# Shaping a minibinder against a LuxR-family regulator

Our starting design is a 70-residue minibinder with three helices, two of which lie against the target, a LuxR-family transcriptional regulator from Cellulomonas fimi, or possibly one domain of it.

Target: MSMLETRETAGTVTEALTRRERVVLGELAEDVTLEEIATRLFVTRNTVKSQVRSVYRKIGVSTRAEAVAWAVAHGIR

Starting design: SEREREIDAIVADFARYLHENRRRLNLDIARAAYQRYVDIVDQRFPELPDRAFLRVMRRLARVARRALAQ

Folding the sequences together gives this model.
């Protein structure tokens, strides 16, 4: 199962991450704050929070630790 | 390479845009322009690896920060 794949299967819909969402997820896997990510990517903190929320929804997690584990498992770093 | 030259041209065009608009430039305007240029690169080079795309985002961000510091 690819993290880039939109999949509609038995009761589960997995939306594909956009490239920007993959970039934000890769930054989350670093030991940095959301504010640091916002600075690095030249966006607002609220934009980062929105992107993080979208990533969590698409990959089906609710915590940063889960998102980081998902990223490691799928080769996003 | 041809892709590298095209990306360089997009970054240069962004820098030119910010310079031309320097009298009204603020963080909101710079962020909006930055976002548009990131979108251009994303659409133009969908095959660009994520790390290379991140490097281009960082280049555009540096250009924007330099323009705001002027």
């Amino acid at each position: 199962m690819s993290m880039l794949e939109t999949r509609e299967t038995a009761g589960t819909v997995t939306e594909a991450l956009t490239r920007r969402e993959r970039v934000v997820l890769g930054e989350l896997a670093e030991d940095v704050t959301l504010e640091e990510i916002a600075t690095r990517l030249f966006v607002t903190r609220n934009t980062v929070k929105s992107q993080v929320r979208s990533v969590y929804r698409k990959i089906g997690v609710s915590t940063r630790a889960e998102a980081v584990a998902w990223a490691v498992a799928h080769g996003i770093r | 390479s041809e892709r590298e030259r095209e990306i360089d041209a997009i970054v240069a065009d962004f820098a030119r845009y910010l310079h031309e608009n320097r009298r009204r430039l603020n963080l909101d305007i710079a962020r909006a322009a930055y976002q548009r240029y990131v979108d251009i690169v994303d659409q133009r080079f969908p095959e660009l690896p994520d790390r290379a795309f991140l490097r281009v985002m960082r280049r555009l961000a540096r250009v924007a920060r330099r323009a705001l510091a002027q």

Binder helices 2 and 3 flank target F42. Helix 2 also meets target R20, the following loop meets target R19, and helix 3 runs past target R22, V23 and E27.

All structures and outcomes here come from computation, not experiment. Each step changes the parent sequence, meaning the best binder so far.

## Step 1: D42→Y and L68→N

Problem: In binder helix 2, D42 forms a salt bridge with target R19, while L68 in helix 3 rests against target F42. Does a variant with D42→Y and L68→N outperform the parent sequence?

Solution: No, it is predicted to underperform badly. Y42 lies against R19 without a charge to offer, N68 has no stable contact, and binder D39 loses its salt bridge to target R20. Either change could be responsible.

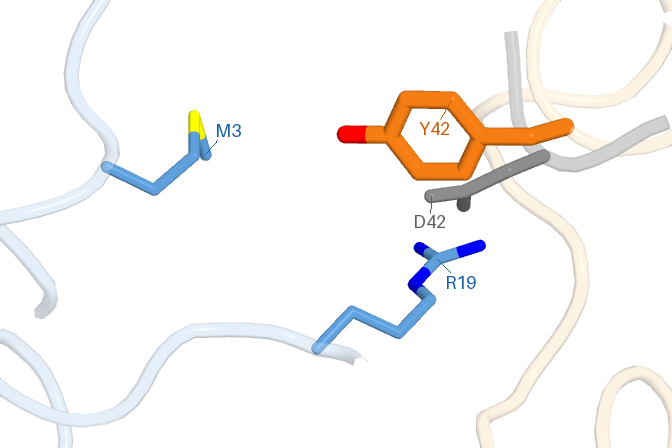
D42→Y with target M3 and R19, showing the old side chain in gray, the new in orange and target residues in blue. Here and below, any dashes link polar atoms that lie close in one sampled model; some don't hold up in repeat predictions, and the text doesn't count them.

## Step 2: A15→E

Problem: A15, in binder helix 1, makes no lasting target contact. Which binds more tightly, the A15→E variant or the parent sequence?

Solution: Neither; the predictions look equivalent. E15 also stays clear of the target, so its charge probably finds no partner there. The alanine stays.

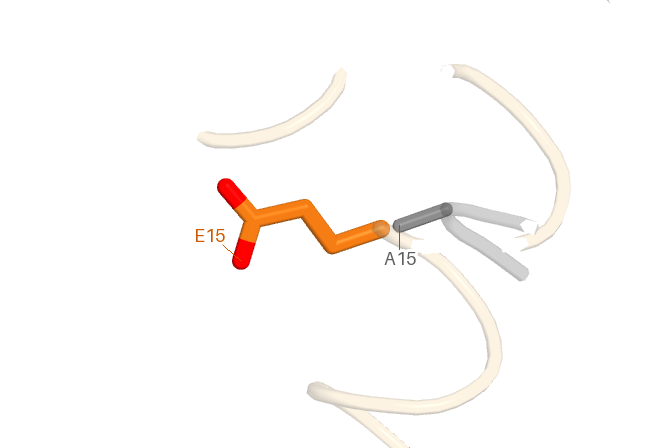
A15→E, with no target residue near enough to draw.

## Step 3: V38→R

Problem: V38, in binder helix 2, leans on target R20. With V38→R, would the binder hold on more firmly?

Solution: No, less firmly, according to the model. R38 still touches R20 but brings two positive charges together, and binder Q35 loses its hydrogen bond to R20. Repulsion is the likely cost.

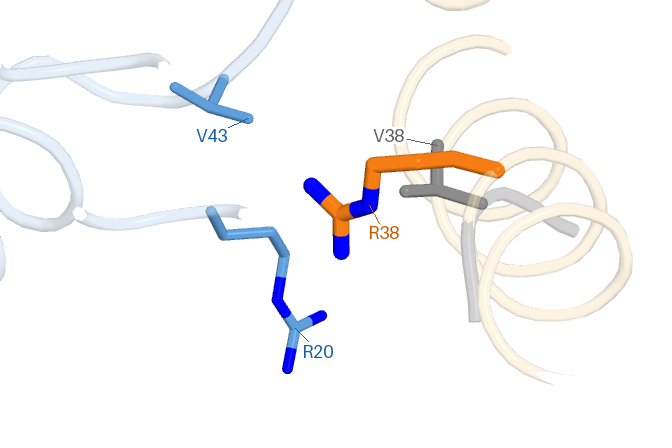
V38→R with target R20 and V43.

## Step 4: Q35→S and F53→V

Problem: Binder Q35, in helix 2, hydrogen-bonds to target R20, and F53, in helix 3, sits against target R19. Do Q35→S and F53→V tighten the grip?

Solution: Seemingly yes; predicted binding improves, and both changes enter the parent sequence. S35 bonds to R20 through both backbone and side chain, and V53 still touches R19. Binder D42 now also presses against R19, and binder D50 gains a salt bridge to it. Smaller side chains may let the arginines settle in, though we cannot credit either change alone.

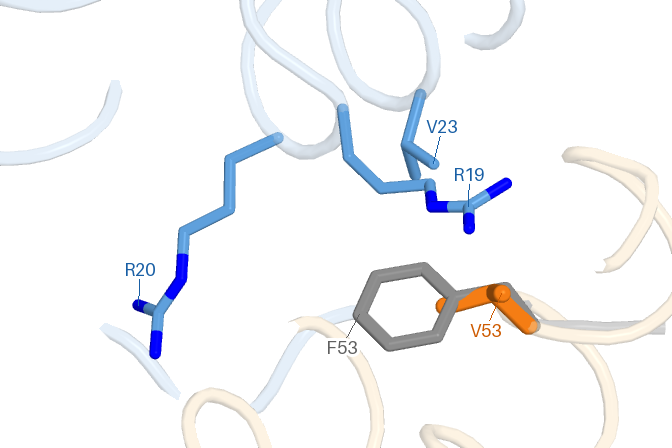
F53→V with target R19, R20 and V23.

## Step 5: L48→P and L54→K

Problem: The backbone of binder loop residue L48 hydrogen-bonds to target R19, while L54 in helix 3 only grazes target V23, E27 and L41. Would ordering L48→P with L54→K give us a better binder?

Solution: No, a much worse one is predicted. K54 contacts V23, forms a salt bridge with E27 and bonds to the backbone of target R77. P48 touches R19 but loses the hydrogen bond. Proline may distort the loop, or lysine may be costly to bury; the pair cannot tell us which.

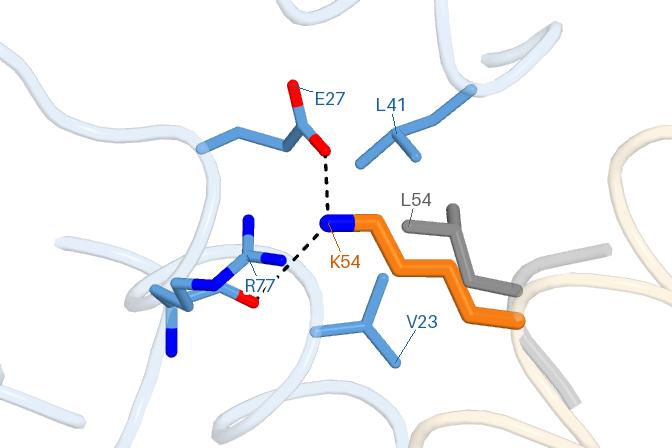
L54→K with target V23, E27, L41 and R77.

## Step 6: L27→F

Problem: L27, in binder helix 2, lies against target F42. Is it fair to say that L27→F outperforms the parent sequence?

Solution: No, its computed binding is weaker. F27 still meets F42, and binder L54 gains contact with target E27. These contacts do not explain the decline.

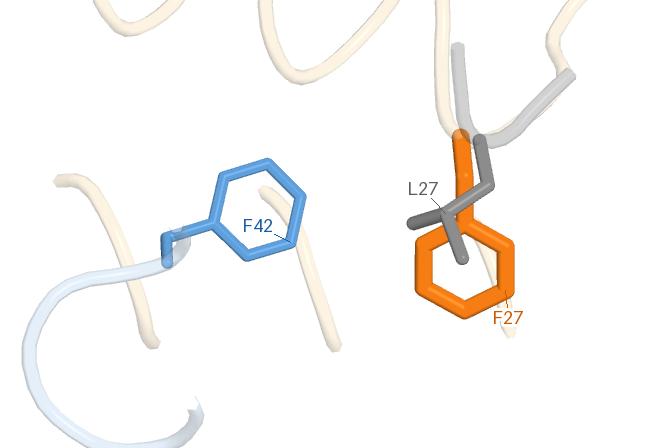
L27→F with target F42.

## Step 7: F45→M and R65→T

Problem: Binder loop residue F45 bonds to target R19 through its backbone. R65, in helix 3, covers target F42 and hydrogen-bonds to the backbone of target T39. Which binds more tightly, the parent sequence or a variant with F45→M and R65→T?

Solution: The parent sequence, by a wide predicted margin. M45 only brushes R19, and T65 hardly reaches F42, with no bond to T39. Threonine is probably too short to replace arginine here, but the loop change may matter too.

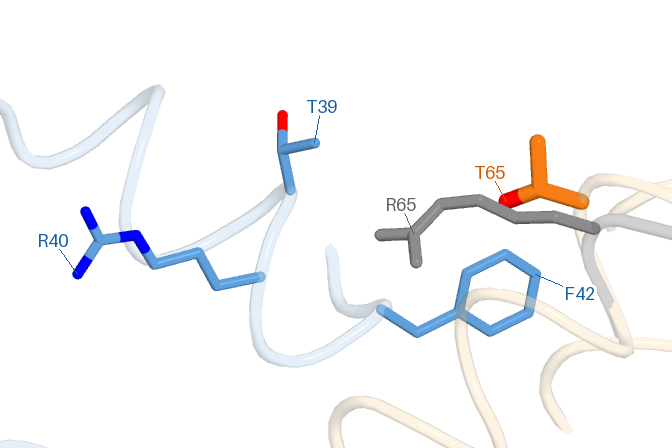
R65→T with target T39, R40 and F42.

## Step 8: D39→Q

Problem: D39, in binder helix 2, forms a salt bridge with target R20. Would D39→Q give a firmer hold?

Solution: No, the modelled hold is far weaker. Q39 scarcely meets R20, and binder S35 loses both its bonds to that arginine. Binder D42 picks up a salt bridge to R20 but stops pressing against target R19. The charge of D39 apparently keeps R20 positioned for its other partners.

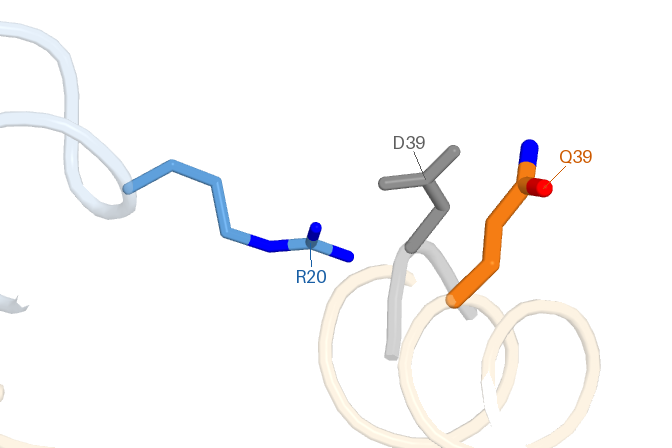
D39→Q with target R20.

## Step 9: Q43→R and M57→Y

Problem: Binder Q43, in helix 2, has no stable target contact, and M57, in helix 3, rests on target V23. Do Q43→R and M57→Y make the binder grip more tightly?

Solution: Seemingly not; its predicted grip loosens sharply. R43 finds no partner and Y57 still touches V23, but binder S35 and D39 lose their bonds to target R20. The rigid ring might shift the binder, or the added positive charge might unsettle R20.

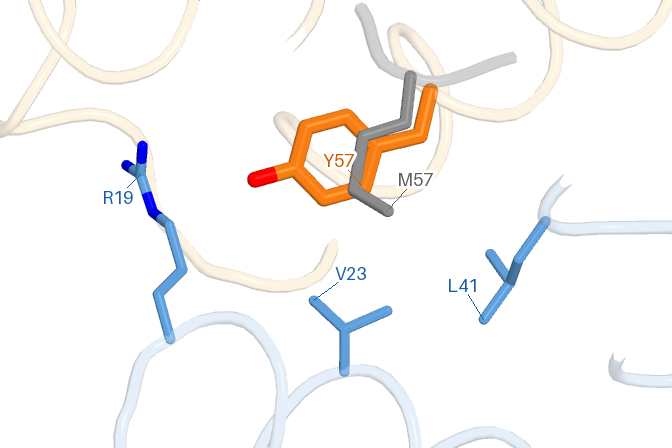
M57→Y with target R19, V23 and L41.

## Step 10: V53→G and A61→G

Problem: In binder helix 3, V53 touches target R19 and A61 touches target F42. Would V53→G with A61→G be a better binder to order?

Solution: No, it is expected to be worse. Both glycines are nearly out of contact. Glycine removes packing surface and tends to destabilize helices, so either change or both could contribute.

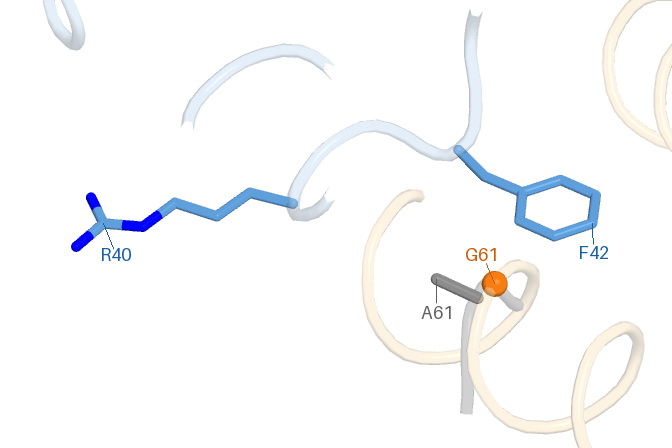
A61→G with target R40 and F42.

## Step 11: S35→Y

Problem: S35, in binder helix 2, hydrogen-bonds to target R20 through backbone and side chain. Can we say that S35→Y outperforms the parent sequence?

Solution: We cannot; the prediction falls far behind. Y35 lies against target V43 and no longer bonds to R20, while binder D50 loses its salt bridge to target R19. Glutamine and serine both bond to R20 from here, whereas the ring seems too bulky to do so.

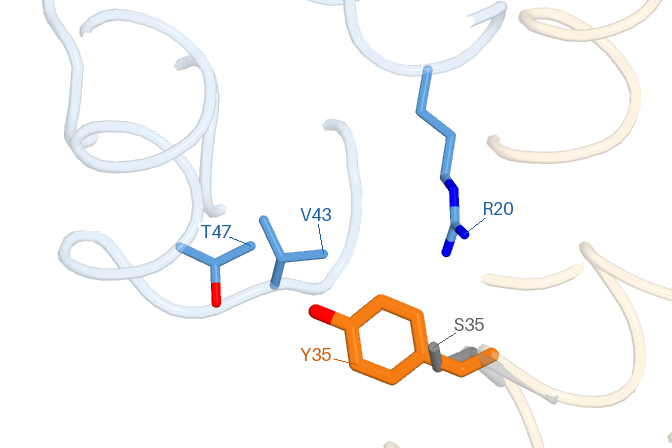
S35→Y with target R20, V43 and T47.

## Step 12: A61→D

Problem: A61, in binder helix 3, nestles against target F42. Between A61→D and the parent sequence, which binds more tightly?

Solution: The parent sequence, with a large computed advantage. D61 makes only glancing contact with target T39 and F42. A carboxylate is costly to strip of water, and an aromatic neighbor probably offers little in return. Together with step 10, this suggests a site suited to a small nonpolar side chain.

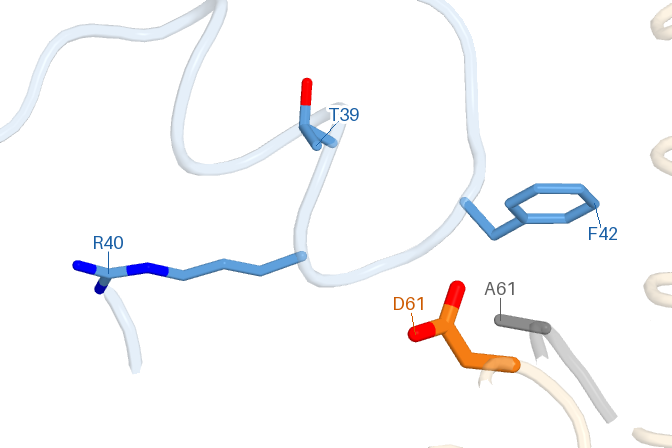
A61→D with target T39, R40 and F42.

## Step 13: E47→A

Problem: E47, in the binder loop, only skims target R19. With E47→A, would the binder hold more firmly?

Solution: No, about as firmly as before in the model. A47 has no lasting contact, and binder R31 gains one with target V43. The glutamate apparently contributes little despite the nearby arginine. The parent sequence is unchanged.

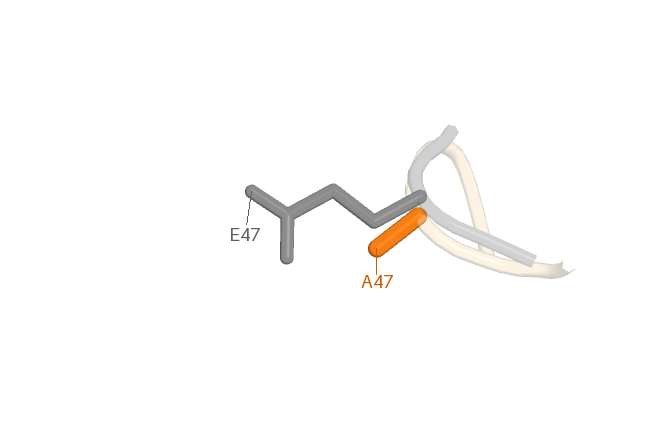
E47→A, with no target residue close enough to show.

## Step 14: P49→S

Problem: P49, in the binder loop, has only faint contact with target R19. Does the P49→S variant hold on more tightly?

Solution: Seemingly yes; predicted binding strengthens, and S49 joins the parent sequence. Its backbone hydrogen-bonds to R19, while the backbone bond from binder F45 disappears and binder R31 touches target V43. Removing the proline ring may free the loop to fit R19 better.

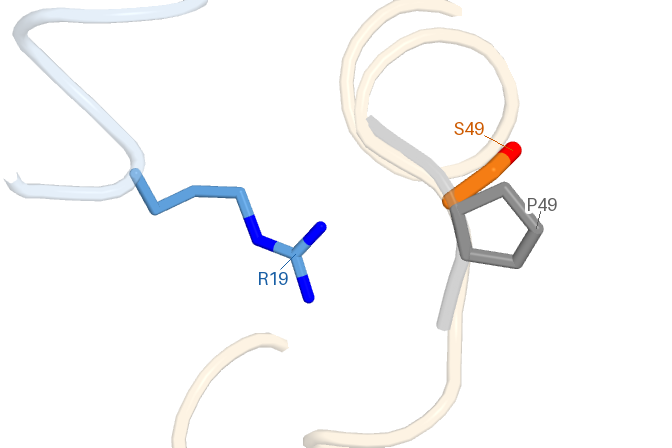
P49→S with target R19.

## Step 15: A15→E

Problem: A15, in helix 1 of the updated binder, still has no stable target contact. Would ordering A15→E now give us a better binder?

Solution: No, an equivalent one is predicted. E15 again finds no partner, presumably because it lies away from the interface. We keep alanine.

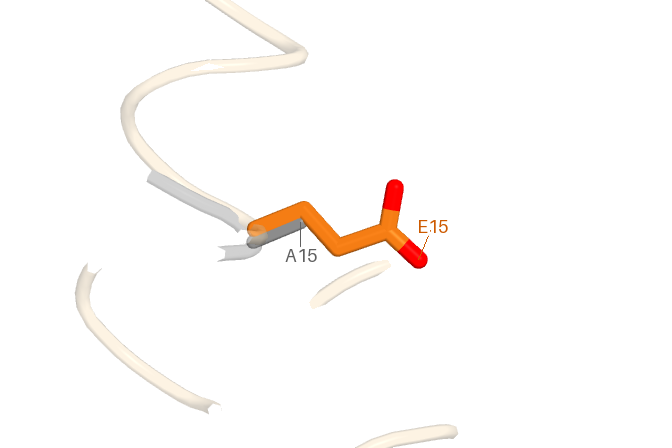
A15→E, with no target residue within drawing range.

## Step 16: D42→H

Problem: D42, in binder helix 2, presses against target R19 and forms a salt bridge with it. Is it true that D42→H outperforms the parent sequence?

Solution: No, it underperforms greatly in the prediction. H42 touches R19 and hydrogen-bonds to it, but the salt bridge is gone, as are the bonds from binder S35 to target R20. Like tyrosine in step 1, histidine replaces a compact acid with a ring, suggesting that charge, and perhaps size, matter here.

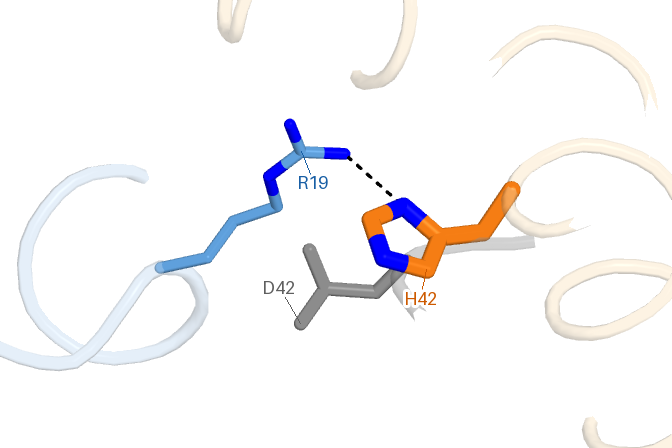
D42→H with target R19.

## What this target wants

The best design carries Q35→S, F53→V and P49→S. It is predicted to bind far better than the start, with a confidently modelled interface.

Final design: SEREREIDAIVADFARYLHENRRRLNLDIARAAYSRYVDIVDQRFPELSDRAVLRVMRRLARVARRALAQ

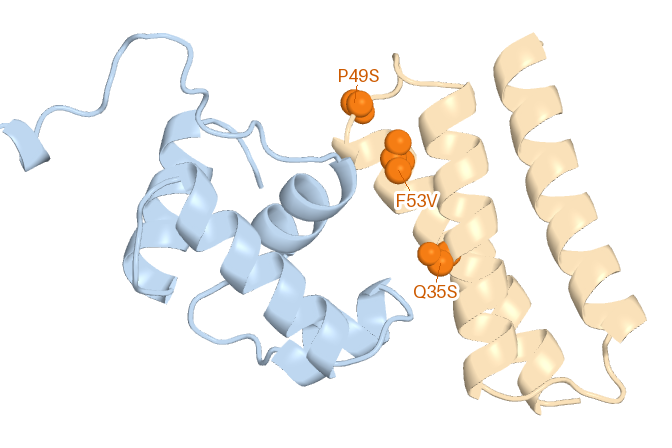
The final complex, with the target pale blue, the binder pale orange and the changed side chains as orange spheres.

The predictions favor acidic partners for the target's arginines: binder D39 for R20, D42 for R19, and D50 for R19 and R22. Near them they favor compact side chains, namely binder V38 and the jointly introduced S35 and V53. The binder loop offers R19 backbone hydrogen bonds from P46, L48 and S49, with serine preferred over proline at 49.

Around target F42, the favored surface is largely nonpolar, formed by binder L27, A30, Y34, A61, A64 and L68 along with the long side chains of R31 and R65. Binder Y34 and R65 also hydrogen-bond to the target backbone, and binder M57 covers target V23.

The predictions argue against removing the acids at binder positions 39 and 42, adding positive charge at 38, placing an acid at 61, or introducing aromatic rings at 27 or 35. The changes tried at binder positions 15 and 47 make little predicted difference.